# Side-chain substitutions in a nanobody against a Myb/SANT-like domain

The nanobody covered two helical stretches of its target, a Myb/SANT-like domain-containing protein from the grasses (Poaceae), and a loop adjoining the first. This surface mixed hydrophobic side chains with charged ones.

Target: MADKADWCDANVRHFIDICKGEIEAGNRPLGFFNRTGWKNVISKHEEKTGQKLTKKQLKNKWDNMKKEYT

Starting nanobody: QVQLQQSGGGLVQAGGSLRLSCAASGHTFIIIGVGWFRQAPGKEREFVGGINLITDSPTYADSVRGRFTISRDDAKATVYLQMNSLKPEDTAVYYCATETLFSRGSFYRNYDIWGQGTQVTVSS

The predicted pose of the binder on its target:
Amino acid sequence: MADKADWCDANVRHFIDICKGEIEAGNRPLGFFNRTGWKNVISKHEEKTGQKLTKKQLKNKWDNMKKEYT
Amino acid sequence: QVQLQQSGGGLVQAGGSLRLSCAASGHTFIIIGVGWFRQAPGKEREFVGGINLITDSPTYADSVRGRFTISRDDAKATVYLQMNSLKPEDTAVYYCATETLFSRGSFYRNYDIWGQGTQVTVSS
Repeated sequence: MADKADWCDANVRHFIDICKGEIEAGNRPLGFFNRTGWKNVISKHEEKTGQKLTKKQLKNKWDNMKKEYT
Repeated sequence: QVQLQQSGGGLVQAGGSLRLSCAASGHTFIIIGVGWFRQAPGKEREFVGGINLITDSPTYADSVRGRFTISRDDAKATVYLQMNSLKPEDTAVYYCATETLFSRGSFYRNYDIWGQGTQVTVSS
């Protein structure tokens, strides 16, 4: 189970930038990333960080950031 | 949280210019868009223009196109509304508002953080 995500500042920044890109591409149309959005977030985050995270891990991070920053 | 502080309003004669500022503080990196709105007494609030901060792409209402320009200074976390060729009908309280990563709907602009408003008065 890949449950040891590394959320150092750089990796969080990569996640934020990737999410912004998917929002601009239209992959979060109703306030939720669609299937293409999650696929791209997973693959692009792995490319930038070397971490292969699950949708659940990335969604949990998204939800935690929402709570923290709003 | 994100907070917005507006400045730059005032009284100006028709044909004049003003620059409004919308300075963000707090977790500003979550901001993905800024909109400018205005409300004259007894009227509904109306969209003036906005900027997509991801693409750096502005849009304008027809009533201000060619007269108003939106720009940004990322180092100051500030967005500007340059208002030229002002007319008495531009008189209103102007608001800036932001959309964040966590705002609802990427196809629908959802401005959920608002500045305090700035009065612009254009005399004839």

All structures and binding outcomes here were computed, and none was measured. Numbering runs sequentially along each chain, without an antibody scheme. Each candidate was built on the best design so far, the incumbent, and compared with it.

## H27->P, F102->W, Y108->E

Binder H27, in CDR1, rested against target Y69. In CDR3, F102 lay on target W62, M65, K66, Y69 and T70, while Y108 made no lasting contact. With these substitutions, the binder was predicted to outperform the starting design, and it became the incumbent.

P27 and W102 kept their predecessors' partners, and E108 stayed clear of the target. The larger indole may have covered the patch more fully, although its contribution was not isolated.

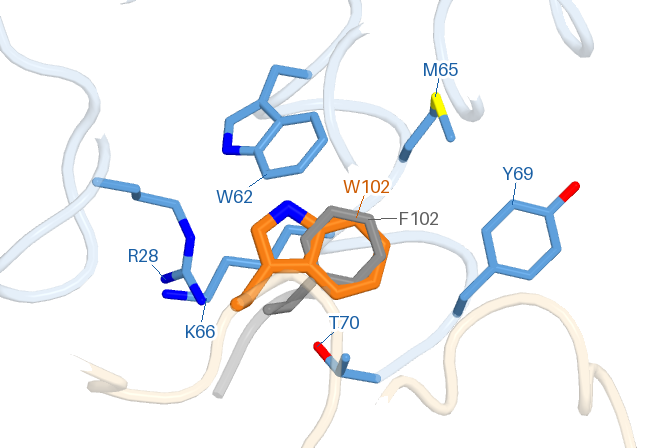
F102->W beside target R28, W62, M65, K66, Y69 and T70, with the old side chain gray, the new one orange and target residues blue. Throughout, dashed lines are the polar contacts of just the one model drawn; the text follows the consensus of the predictions, so the two can differ.

## I54->P, L101->R, W102->F

Binder I54, in CDR2, touched target K20 and E24. L101 packed against target K20 and W62 and hydrogen-bonded through its backbone to R28, while W102 covered the neighboring patch. Predicted binding was far weaker than the incumbent's.

No reliable pose emerged. Arginine may have been ill suited to a partly hydrophobic site flanked by positive charges.

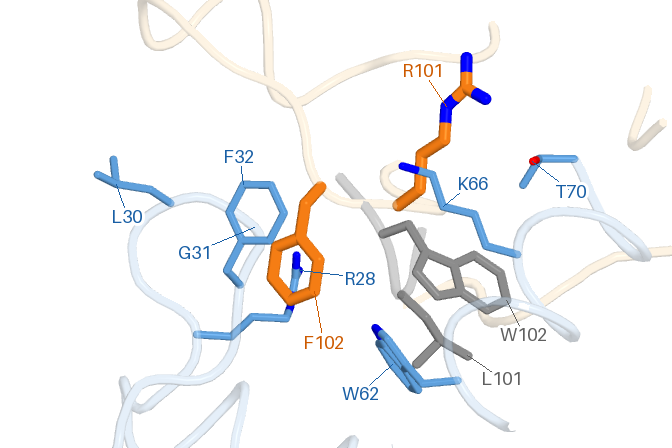
W102->F and L101->R, overlaid on the earlier pose, near target R28, W62 and K66.

## P27->E, S103->N, G105->H

Binder P27 touched target Y69, S103 made a backbone hydrogen bond to target R28, and G105 grazed the target loop. These substitutions were expected to weaken binding greatly.

The model could not place the binder with confidence, leaving no contacts to explain the loss.

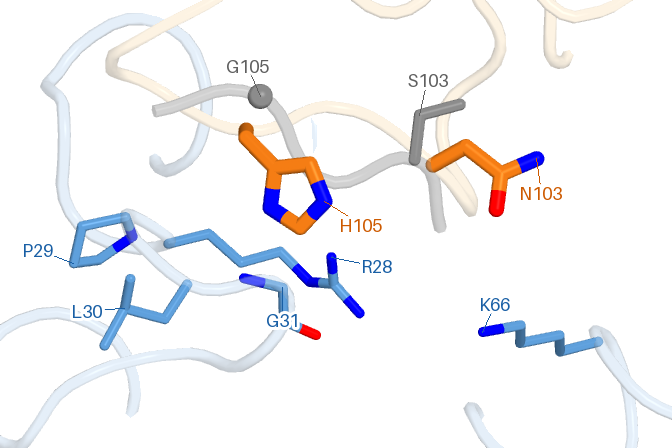
G105->H and S103->N near target R28, P29, L30 and G31.

## N52->S, L101->F, S106->I

Binder N52 hydrogen-bonded to target E24, L101 lay against target K20 and W62, and S106 brushed target P29. Modelled binding suffered badly.

F101 added contacts with target I16 and I23, but S52 hardly reached E24, and binder I32 left target K20. I106 remained peripheral. The extra hydrophobic contact apparently did not offset the losses.

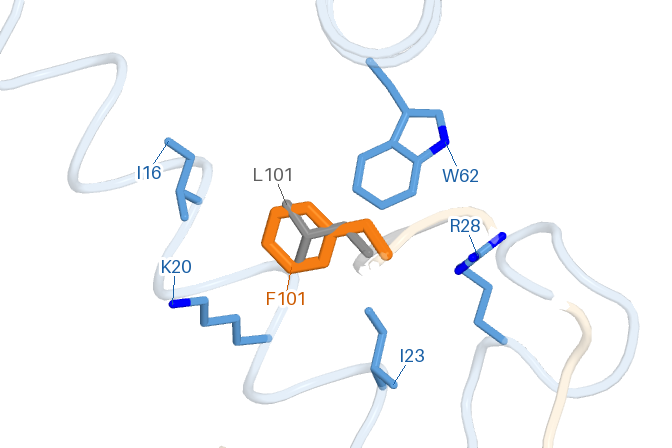
L101->F among target I16, K20, I23, R28 and W62.

## P27->I, I32->Y, G105->A

Binder P27 and I32 packed against target Y69 and K20, respectively, and G105 skimmed the target loop. The substitutions were expected to lower affinity sharply.

I27 kept its partner, Y32 hydrogen-bonded to target K20 and E24, and A105 reached target W62. However, the pose shifted, separating binder F29 from target Y69 and binder S103 from target R28. The bulky tyrosine may have gained its bonds by displacing the binder.

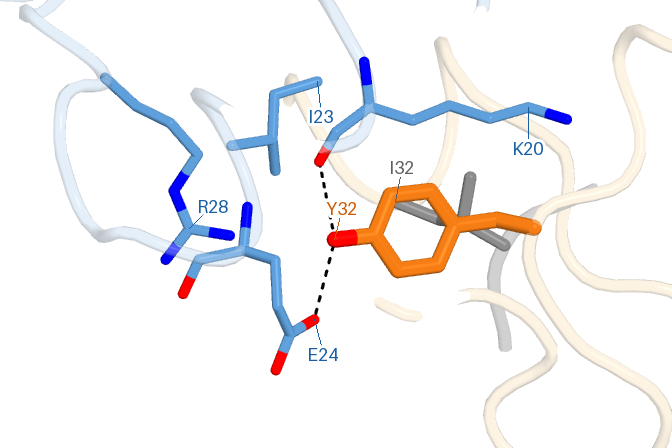
I32->Y beside target K20, I23, E24 and R28.

## F29->A, L101->A, S103->A

Binder F29 packed against target I16 and Y69, L101 touched target K20 and W62, and S103 bonded to target R28. With alanine at all three positions, the binder was predicted to fall far short of the incumbent.

No dependable pose was found. Trimming two large hydrophobic side chains probably removed too much buried surface.

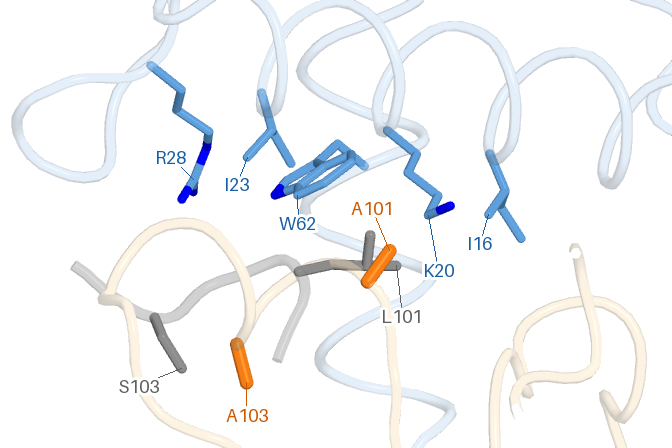
L101->A and S103->A near target I16, K20, I23, R28 and W62.

## P27->R, W102->F, S106->G

Binder P27 and W102 both touched target Y69, the latter as part of its broad patch, while S106 only brushed target P29. Computed binding was much weaker than the incumbent's.

R27 gained a salt bridge to target E68, F102 kept the same partners, and G106 grazed the loop. Binder S103 lost its bond to target R28. An exposed salt bridge competes with water and may have repaid little for a smaller ring and a looser CDR3.

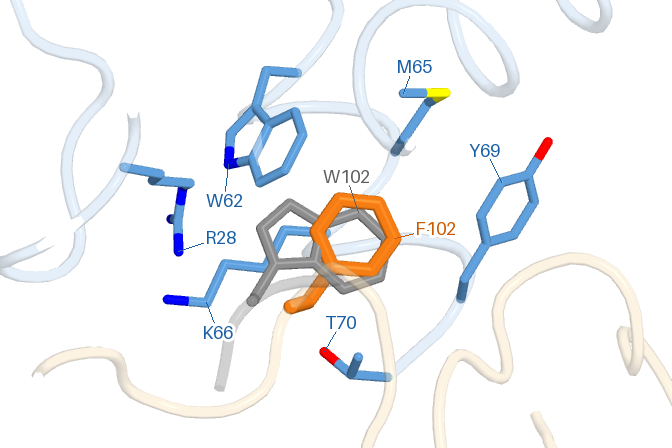
W102->F against target W62, M65, K66, Y69 and T70.

## T55->K, L101->W, S106->Y

Binder T55 touched target E24, L101 sat against target K20 and W62, and S106 lay at the edge of target P29. The model indicated that these substitutions should make binding far weaker.

The pose was uncertain. Two large aromatic residues may have crowded CDR3 against the target.

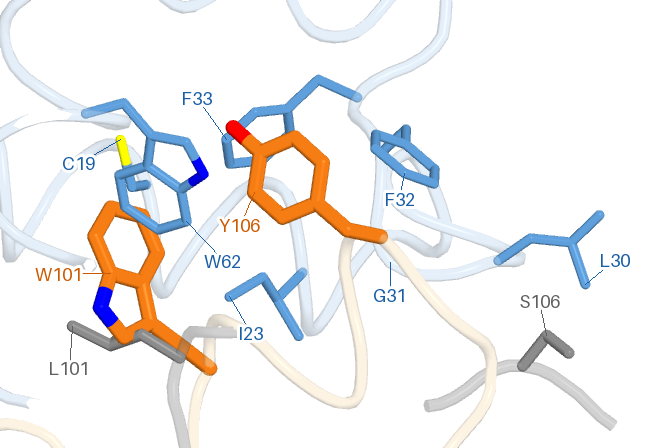
L101->W and S106->Y, overlaid on the earlier pose, near target I23, L30, F32 and W62.

## I54->Y, L101->I, G105->L

Binder I54 touched target K20 and E24, L101 touched target K20 and W62, and G105 skimmed the target loop. Predicted binding improved, and this candidate became the incumbent.

Y54 extended to target G21, and I101 added target I16, while L105 made only glancing contacts. Binder I31 gained a backbone hydrogen bond to target K20, and W102 gained hydrogen bonds to target R28 and the backbone of W62. Binder T55 and S103 lost their contacts.

In this model, binder R104 paired with target E24, while S106 and F107 lay along the target loop. The substitutions may together have seated CDR3 better, but none could be credited alone.

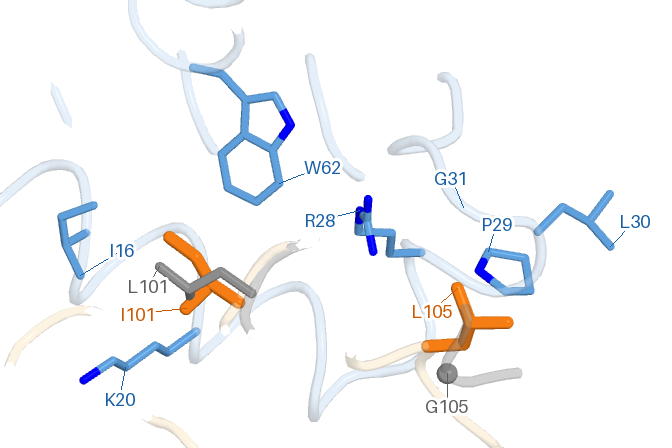
L101->I and G105->L near target I16, K20, R28, P29 and W62.

## F29->A, Y54->P, W102->F

Binder F29 spanned target R13, I16 and Y69, Y54 covered target K20, G21 and E24, and W102 both packed and hydrogen-bonded. These substitutions were expected to reduce affinity greatly.

A29 no longer reached target Y69, and P54 retained only E24. F102 lost both hydrogen bonds, and its ring had no NH to donate. Shrinking three aromatic residues probably thinned the interface.

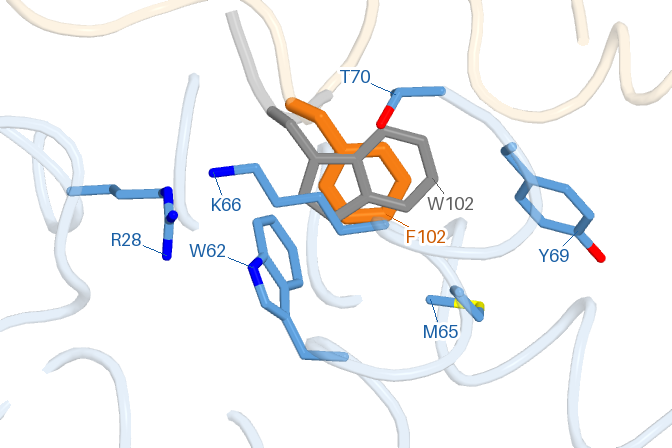
W102->F beside target R28, W62, M65, K66 and Y69.

## I101->F, S106->T, F107->Q

Binder I101 packed against target I16, K20 and W62. S106 hydrogen-bonded to the target backbone at I23, N27 and R28, and F107 covered target G26 and P29. The candidate was predicted to underperform the incumbent by a wide margin.

No convincing pose resulted. As before, an aromatic residue at position 101 accompanied a loss, suggesting a poor fit.

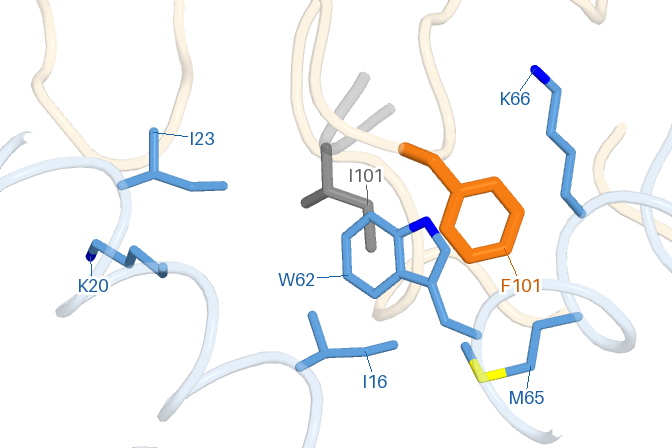
I101->F among target I16, K20, I23 and W62.

## F29->W, S106->Q, F107->Q

Binder F29 bridged the two target helices, while S106 and F107 held the target loop. Modelled binding was far weaker than the incumbent's.

W29 kept target I16 and Y69 but lost R13. Neither glutamine made lasting contact, and binder R104 lost its bond to target R28. Long polar side chains apparently replaced neither serine's short-range bonds nor phenylalanine's flat face.

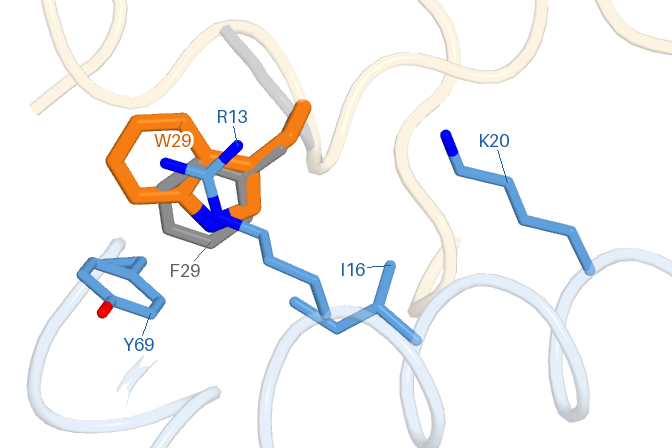
F29->W beside target R13, I16, K20 and Y69.

## F29->A, I101->P, R104->K

Binder F29 and I101 both packed against target I16, and R104 formed a salt bridge with target E24. The substitutions were expected to weaken binding severely.

The binder could not be placed reliably. Lysine preserved the charge, so lost packing or proline's backbone constraint seemed likelier causes.

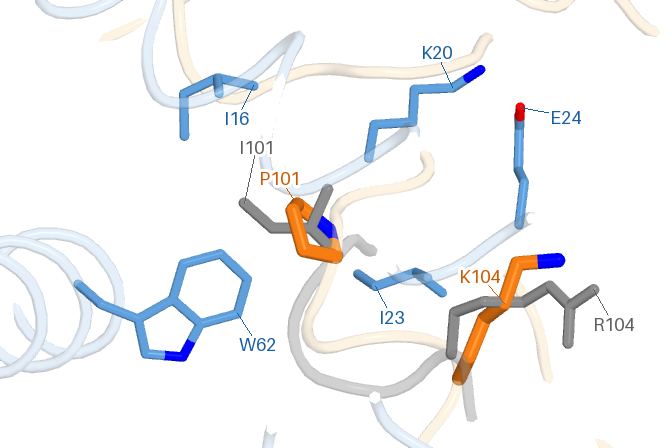
I101->P and R104->K near target I16, K20, E24 and W62.

## N52->E, L105->G, S106->D

Binder N52 hydrogen-bonded to target E24, L105 grazed the target loop, and S106 bonded to its backbone. Computed binding suffered heavily.

E52 placed a negative charge near target E24, G105 lost contact, and D106 merely brushed target G31. Charge repulsion and the loss of serine's hydrogen bonds probably both contributed.

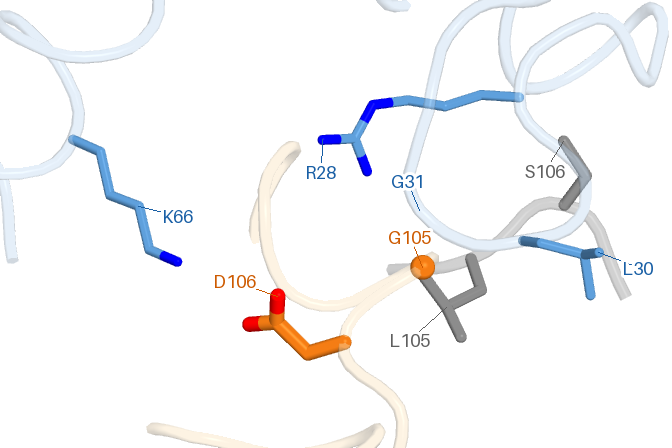
S106->D and L105->G near target R28, L30, G31 and K66, with the old binder overlaid on the new pose.

## F29->Y, W102->Y, L105->R

Binder F29 and W102 both reached target Y69, and L105 lay lightly on the target loop. These substitutions were expected to lower affinity substantially.

Y29 hydrogen-bonded to target D17 and Y102 to the backbone of target W62 and K66, but both left Y69. R105 paired with target E24, while binder R104 lost that salt bridge. The new polar contacts seemed a poor exchange for aromatic packing.

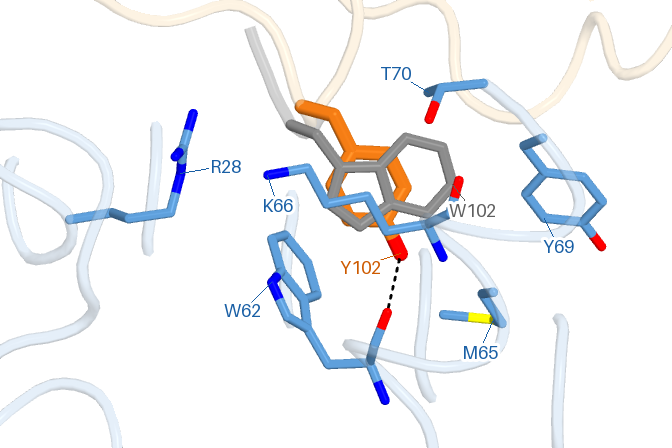
W102->Y near target W62, M65, K66, Y69 and T70.

## I30->A, L105->V, F107->N

Binder I30 packed against target Y69, L105 skimmed the target loop, and F107 covered target G26 and P29. The binder was predicted to perform much worse than the incumbent.

None of the new residues held a steady contact, and binder I31 and W102 lost their hydrogen bonds. Smaller side chains at the edges may have loosened the center.

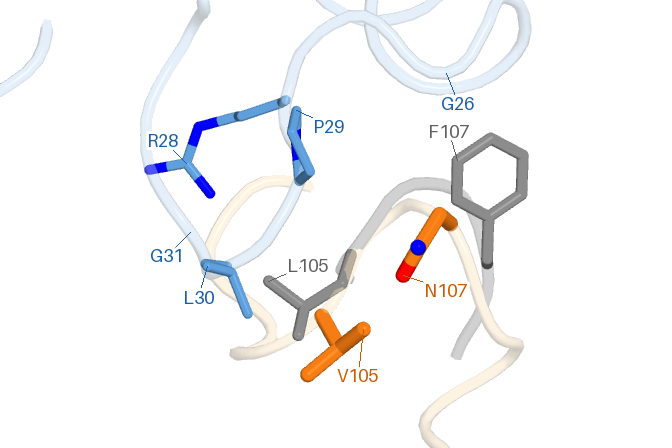
L105->V and F107->N near target G26, R28, P29, L30 and G31.

## The resulting design and the target's preferences

The best design carried H27->P, I54->Y, L101->I, F102->W, G105->L and Y108->E. It had a confidently modelled interface and was predicted to bind far better than the starting nanobody.

Its sequence: QVQLQQSGGGLVQAGGSLRLSCAASGPTFIIIGVGWFRQAPGKEREFVGGINLYTDSPTYADSVRGRFTISRDDAKATVYLQMNSLKPEDTAVYYCATETIWSRLSFERNYDIWGQGTQVTVSS

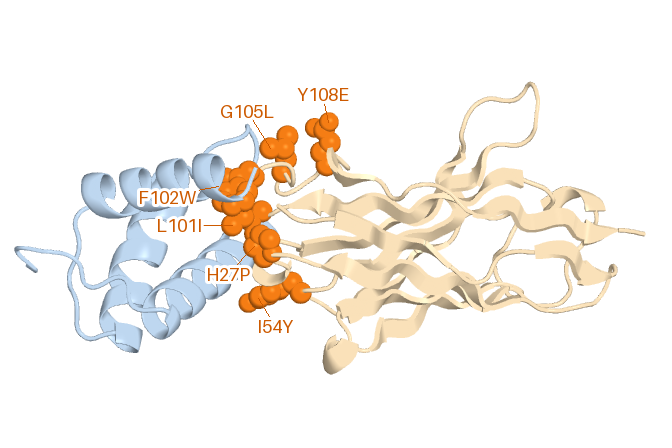
The whole complex, with the target pale blue, the binder pale orange and the substituted side chains as orange spheres.

Because substitutions came in groups, the preferences at single positions remain inferences. On the helices, the predictions favored tryptophan at binder position 102 over target W62 through T70, and a branched aliphatic residue at 101 against target I16, K20 and W62. They also favored phenylalanine at 29 bridging target I16 and Y69, with P27 and I30 supporting it at Y69.

Around target K20 and E24, the favored binder residues were a compact I32, a broad Y54, a neutral hydrogen-bonding N52 and a positive R104. The target loop was best matched by a small hydroxyl side chain at 106 and an aromatic face at 107, with leucine alongside at 105.

The predictions argued against aromatic, charged or very small residues at binder position 101, smaller rings at 102, and a negative charge beside target E24. New hydrogen bonds and salt bridges did not rescue candidates that gave up existing packing or their hold on the loop.